# Editing a minibinder against the ferric uptake regulation protein

Target, the ferric uptake regulation protein: MASKLELICQAANIKMTPQRKVIAEVISNSSDHPDVEEIYKRANLIDPNISLATVYRTVSLLELHNLLKKLEIGDGKARYEANYSNARHHHHLIDVDSGEILEFADEELEQLKEKIAKKLGYELTDHRLELYGKKIKPE

Starting minibinder: NDVEEFKKLLRKQLAKQEEIAEKMSEEYKARAEKIISQLREFLKIPDDELEFLYNKYPELAEYIKNN

Predicted starting complex, target first:
């Protein structure tokens, strides 16, 4: 069965070779925001003929088509997740001490972004938001 | 330039692994041959695309250097 990311790639007219299908499946099934080395290791377990070079070429292709979201942790290690064009509006808070990534969604935040864009005379078509913070010391 | 320096790194690591593959036990030979295959795949990438990858993924050179 084709992964969600594969179906979106096909709709964007990206040629989906067998190796690209495996890489897309790995990314689509990974909720832990893997970096490229982790994507490679997982893809290589499924198809040992997949090279690191193929993973980098595929990741770059998907980024170029805005089908991957890059998450920067602040230590030079980029992490990735699928960027579904009609996906839920979720955002990430990055713990600057541990590197932990927390997902959140907030309807008021989404409404505020649209309100600001309309105030400036624009219809909002896209956004990118990451929060960076430290844990609040417990009582 | 940056792509020529990166290709120089790839070829240096390739030569190192080829020497290992010729001189080591079958266990180390198999590991070296896998690395050789990976390095050759990078060298097959056209220069403009290789330069793009090198610049976009700054960790790539360190990964090659350390593996």

All structures and binding effects here came from computation, and none was measured.

## Pro46 to Trp and Phe52 to Leu

The mutant with Pro46 to Trp and Phe52 to Leu, modelled in complex with the target, was seemingly a weaker binder than the start. The edits put a bulky ring in a binder loop and removed one from helix 3. Neither design could be placed reliably on the target, so contacts could not explain the difference. The start remained the running best.

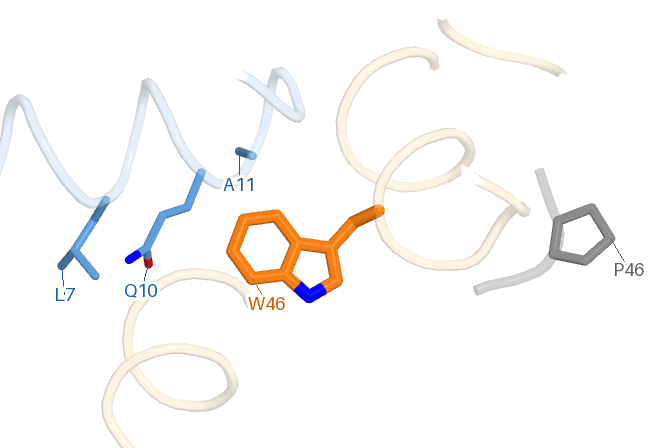
Pro46 to Trp near target Leu7, Gln10 and Ala11, with the old binder laid onto the new pose (old side chain gray, new orange, target residues blue). In every panel, a dashed line is a polar contact in that particular model; the discussion ignores those that don't recur across predictions.

## Ser37 to Phe and Phe52 to Tyr

Predicted binding, given Ser37 to Phe and Phe52 to Tyr, rose sharply. The binder now had a well-defined position, with Phe37 in helix 2 lying against target Asn49 and Ser51, and Tyr52 just grazing target Ser60. The new ring probably covered that target loop better than serine could, though neither edit was tested alone. This mutant became the running best.

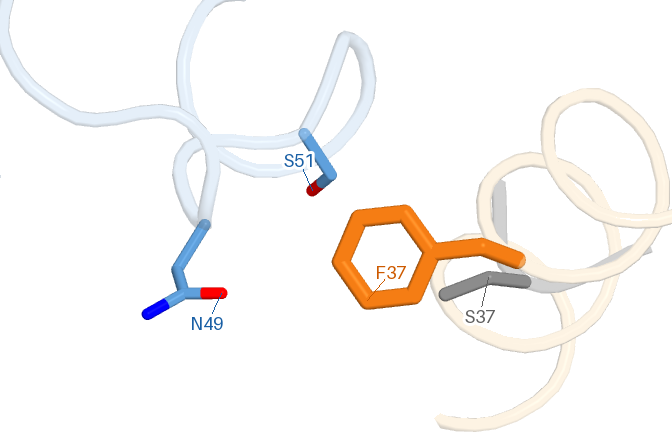
Ser37 to Phe beside target Asn49 and Ser51.

## Glu41 to Leu and Glu49 to Tyr

When it came to Glu41 to Leu and Glu49 to Tyr, predicted binding got much worse. Binder Glu41 had rested on target Ser51, while Glu49 had formed a salt bridge with target Arg57. The mutant had no reliable placement, plausibly because tyrosine could not balance the arginine's positive charge. Both edits were dropped.

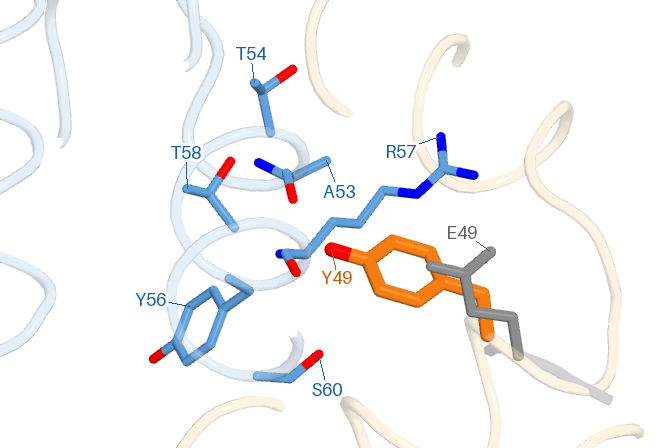
Glu49 to Tyr, laid onto the earlier pose, near target Ala53, Tyr56 and Arg57.

## Glu49 to Leu and Tyr57 to Leu

Modelled with the target, the mutant carrying Glu49 to Leu and Tyr57 to Leu appeared a far weaker binder. Binder Tyr57, in a loop, had lain against target Tyr56 and Ser60, hydrogen bonding to Glu63 and the Ser60 backbone. Leucine side chains could supply neither those bonds nor the salt bridge at position 49, which may explain why the docking became uncertain. The running best stood.

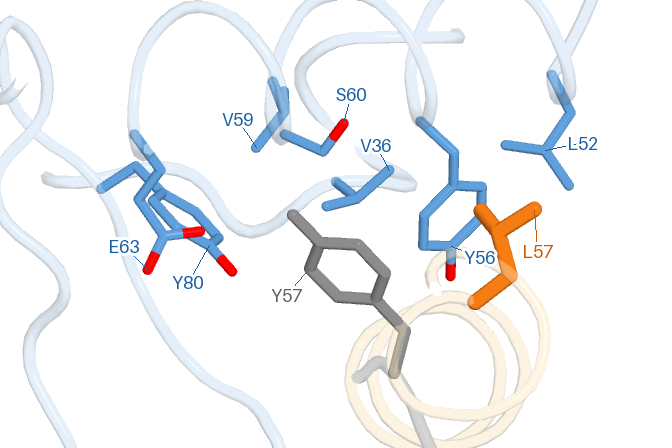
Tyr57 to Leu, laid onto the earlier pose, near target Tyr56, Ser60 and Glu63.

## Leu53 to Phe and Leu60 to Tyr

With Leu53 to Phe and Leu60 to Tyr, computed binding dropped steeply. Binder Leu53 had touched target Arg57, and binder Leu60 target Tyr56. No dependable complex emerged, perhaps because rigid rings did not fit where the leucines had. Neither edit was kept.

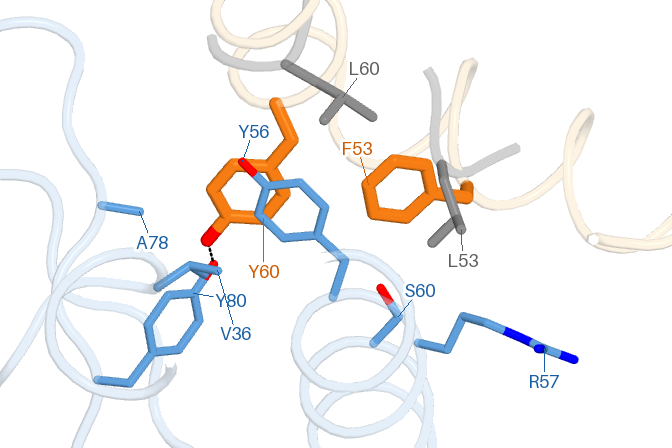
Leu53 to Phe and Leu60 to Tyr near target Tyr56, Arg57 and Ser60.

## Ile45 to Pro and Tyr63 to Arg

As for Ile45 to Pro and Tyr63 to Arg, expected binding got much worse. Binder Ile45 had leaned on target Arg57, and Tyr63 in helix 4 on target Leu52. Proline may have distorted its loop, and charged arginine may have suited the leucine poorly. The mutant lacked a clear binding position and was set aside.

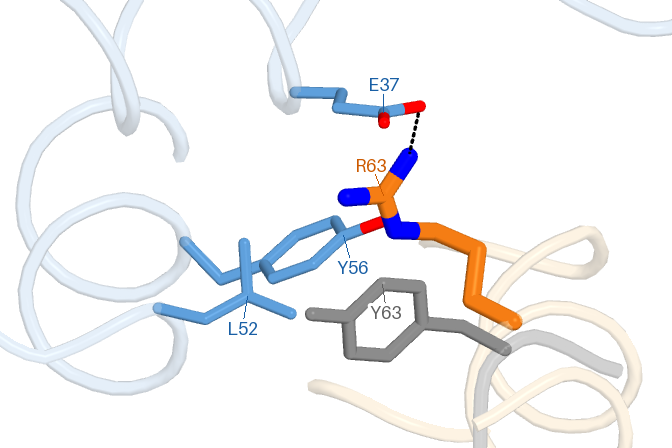
Tyr63 to Arg near target Glu37, Leu52 and Tyr56.

## Lys34 to Arg and Lys56 to Leu

The mutant with Lys34 to Arg and Lys56 to Leu was, as modelled, a stronger binder. Binder position 56 traded a salt bridge with target Glu63 for packing against target Ser60, while position 34 made no lasting contact before or after. Leucine's fit against the target helix may have outweighed a flexible charge pair, although the edits were not separated. Both joined the running best.

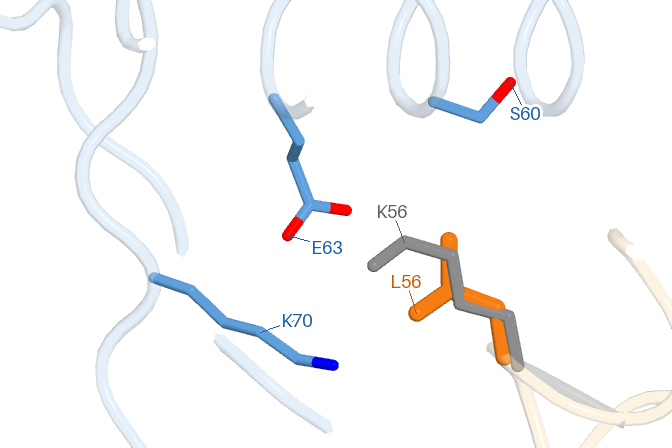
Lys56 to Leu near target Ser60, Glu63 and Lys70.

## Phe42 to Thr and Glu59 to Val

Predicted binding, given Phe42 to Thr and Glu59 to Val, fell sharply. Binder Phe42 had spanned target Leu52, Ala53 and Tyr56, whereas threonine only brushed Ala53. Val59 met target Leu52 and Tyr56 but lost glutamate's hydrogen bond to the latter.

The binder also shifted: its Leu53 left target Arg57, its Tyr57 left target Tyr56, and its Leu56 moved from target Ser60 to Tyr56. Threonine was probably too small to anchor it on this hydrophobic patch. The edits were discarded.

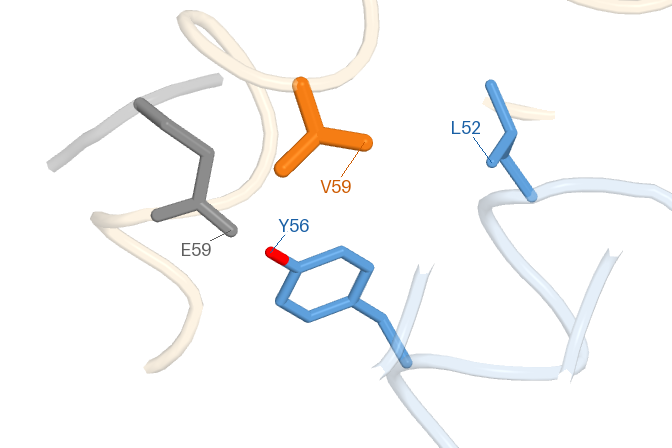
Glu59 to Val near target Leu52 and Tyr56, with the old binder laid onto the new pose.

## Phe37 to Tyr and Tyr57 to Arg

When it came to Phe37 to Tyr and Tyr57 to Arg, computed binding got far worse. The first edit added a hydroxyl to the ring beside target Asn49 and Ser51, and the second removed the ring lying on target Tyr56 and Ser60. Arginine could in principle pair with target Glu63, yet no trustworthy pose appeared, suggesting that tyrosine's shape mattered. The running best was unchanged.

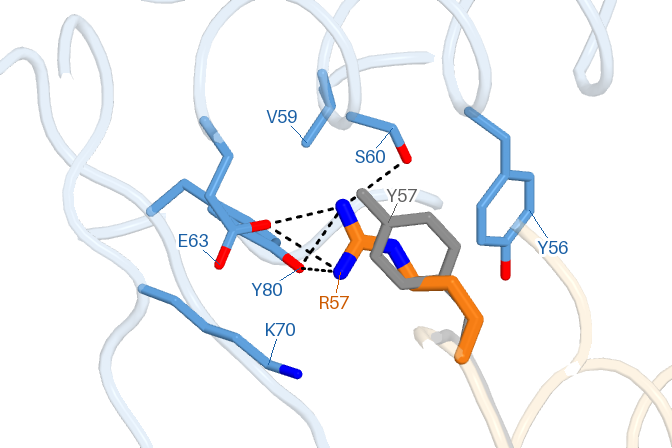
Tyr57 to Arg near target Tyr56, Ser60 and Glu63.

## Phe42 to Met and Glu49 to Asp

The mutant combining Phe42 to Met and Glu49 to Asp seemed, in the model, a much weaker binder. Methionine stayed hydrophobic but offered no flat ring to target Leu52, Ala53 and Tyr56. Aspartate stayed negative but may have been too short to reach target Arg57. Even these conservative edits left the placement unresolved, and neither was retained.

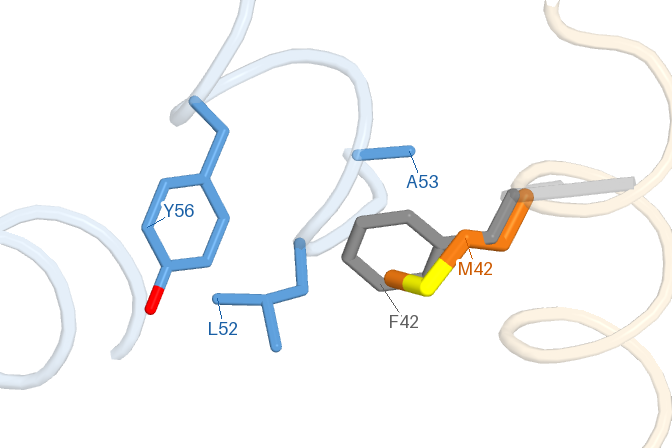
Phe42 to Met beside target Leu52, Ala53 and Tyr56.

## Phe42 to Asp and Glu59 to Gln

With Phe42 to Asp and Glu59 to Gln, expected binding dropped greatly. Glutamine could in principle still hydrogen bond to target Tyr56, so the likelier cause was aspartate's charge on the hydrophobic patch that binder Phe42 had covered. The mutant had no convincing pose and went no further.

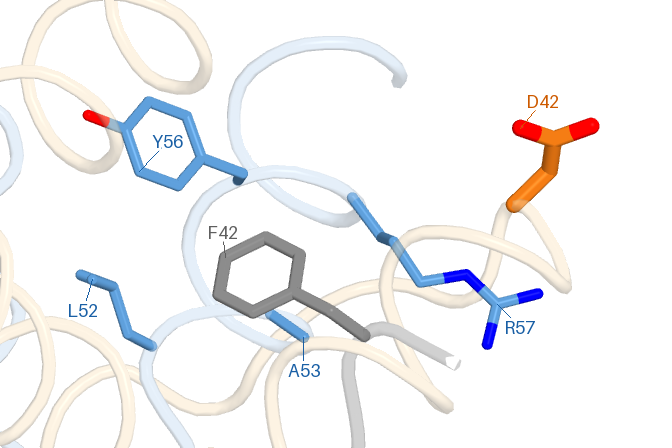
Phe42 to Asp, laid onto the earlier pose, near target Leu52, Ala53 and Tyr56.

## Glu26 to Gly and Gln38 to Asn

Now, for Glu26 to Gly and Gln38 to Asn, predicted binding got much better. Binder Asn38 kept glutamine's hydrogen bonds to target Tyr40 and the Leu52 backbone, still touched Ser51, and added packing against Leu52. Elsewhere, binder Glu59 stopped packing against target Tyr56.

The shorter amide may have fitted more snugly. Position 26, in a binder loop, had no persistent target contact in either form, but an indirect effect of glycine remained possible. This mutant became the running best.

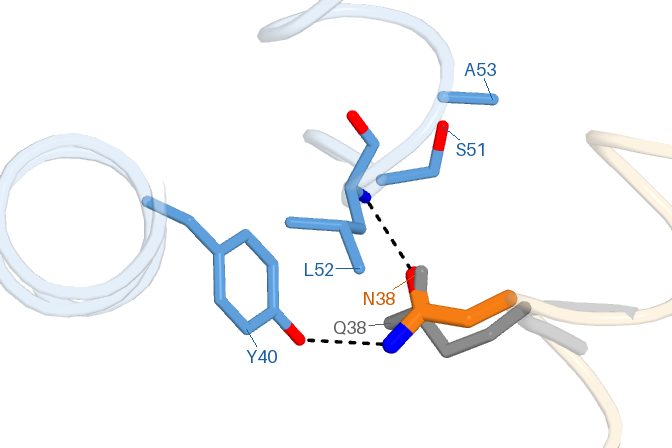
Gln38 to Asn beside target Tyr40, Ser51 and Leu52.

## Leu53 to Phe and Leu60 to Val

Modelled in the complex, the mutant with Leu53 to Phe and Leu60 to Val looked a far weaker binder. Phenylalanine may have crowded target Arg57, or valine may have fallen short of target Tyr56. Both mutants containing Phe53 lost a reliable pose, but both also replaced Leu60, so the cause stayed open. The leucines were retained.

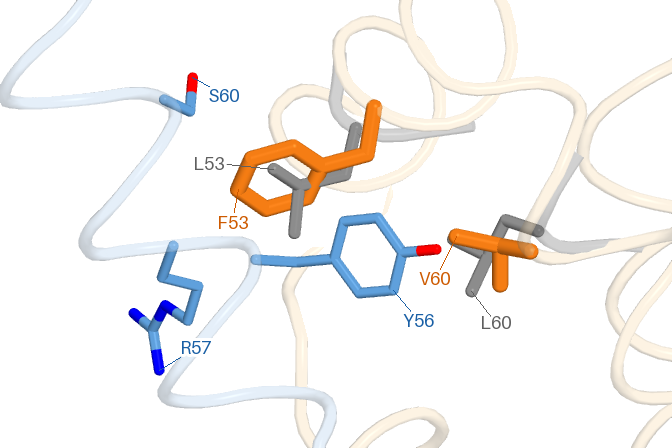
Leu53 to Phe and Leu60 to Val near target Tyr56, Arg57 and Ser60.

## Glu41 to Gln and Tyr63 to Leu

Computed binding, given Glu41 to Gln and Tyr63 to Leu, dropped. Binder Gln41 preserved the contact with target Ser51. Binder Tyr63 had by now settled against target Glu37, whereas Leu63 met target Tyr56, and binder Asn38 lost its packing against target Leu52. The new contact apparently did not repay those losses, and the running best stood.

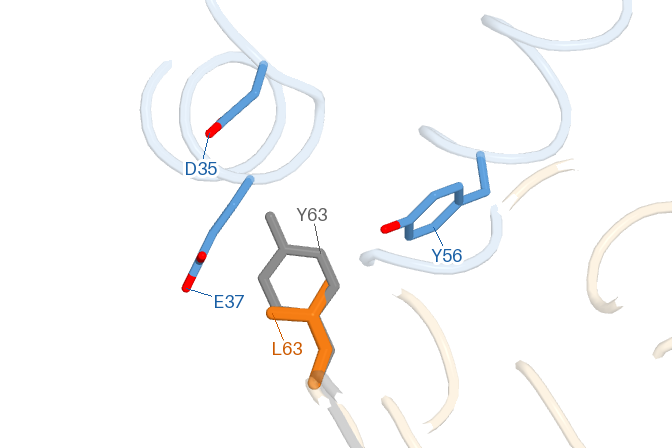
Tyr63 to Leu near target Asp35, Glu37 and Tyr56.

## Glu41 to Phe and Phe42 to Glu

As for Glu41 to Phe and Phe42 to Glu, predicted binding got much worse. The swap put a large ring at the position facing polar target Ser51, and a charge at the one facing target Leu52, Ala53 and Tyr56. That mismatch probably explained why the binder could no longer be placed with confidence. The swap was not kept.

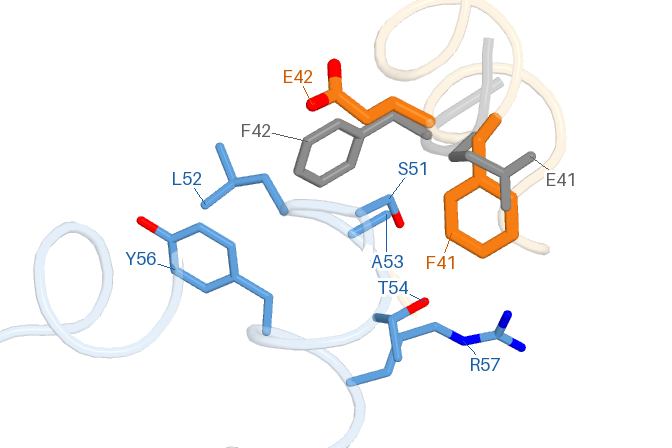
Glu41 to Phe and Phe42 to Glu, laid onto the earlier pose, near target Ser51, Leu52, Ala53 and Tyr56.

## Phe37 to Thr and Glu49 to Gln

The mutant with Phe37 to Thr and Glu49 to Gln was, as modelled, a much weaker binder. Threonine offered less surface to target Asn49 and Ser51, and neutral glutamine could not form the salt bridge with target Arg57. Either loss might have left the pose undefined, and both edits were dropped.

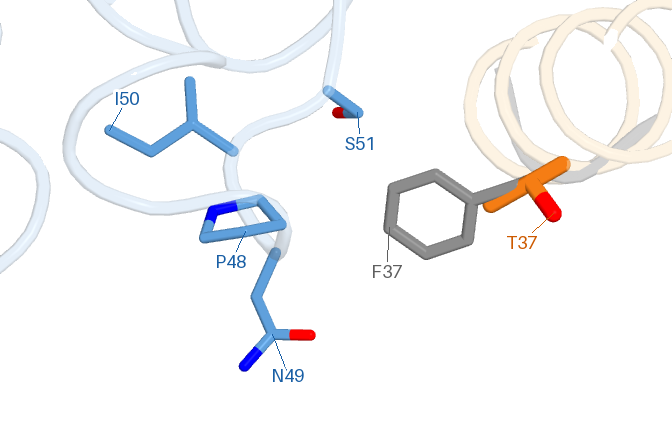
Phe37 to Thr beside target Pro48, Asn49, Ile50 and Ser51.

## The resulting design

The best design overall carried Glu26 to Gly, Lys34 to Arg, Ser37 to Phe, Gln38 to Asn, Phe52 to Tyr and Lys56 to Leu. It had a confidently modelled interface and was predicted to bind far better than the start.

Its sequence: NDVEEFKKLLRKQLAKQEEIAEKMSGEYKARAERIIFNLREFLKIPDDELEYLYNLYPELAEYIKNN

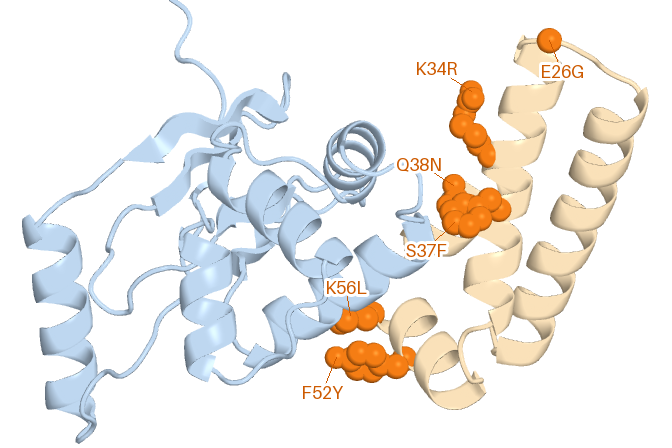
The final complex, with the target pale blue, the binder pale orange and side chains that differ from the start as orange spheres.

## What this target wants from a binder

Because the edits came in pairs, preferences at single positions are inferences. In binder helix 2, the predictions favored phenylalanine at 37 over target Asn49 and Ser51, a short amide at 38 bonding to target Tyr40 and the Leu52 backbone, glutamate at 41 beside target Ser51, and phenylalanine at 42 on target Leu52, Ala53 and Tyr56.

Around target Arg57, they favored a salt bridge from binder Glu49, flanked by aliphatic Ile45 and Leu53. Binder Leu56 and Tyr57 covered target Ser60, with the tyrosine also bonding to target Glu63. In helix 4, Glu59 and Leu60 held target Tyr56, and Tyr63 met target Glu37.

The predictions disfavored mutants that removed the ring at binder position 42, 57 or 63, shortened or neutralized Glu49, or replaced Leu53 and Leu60 together.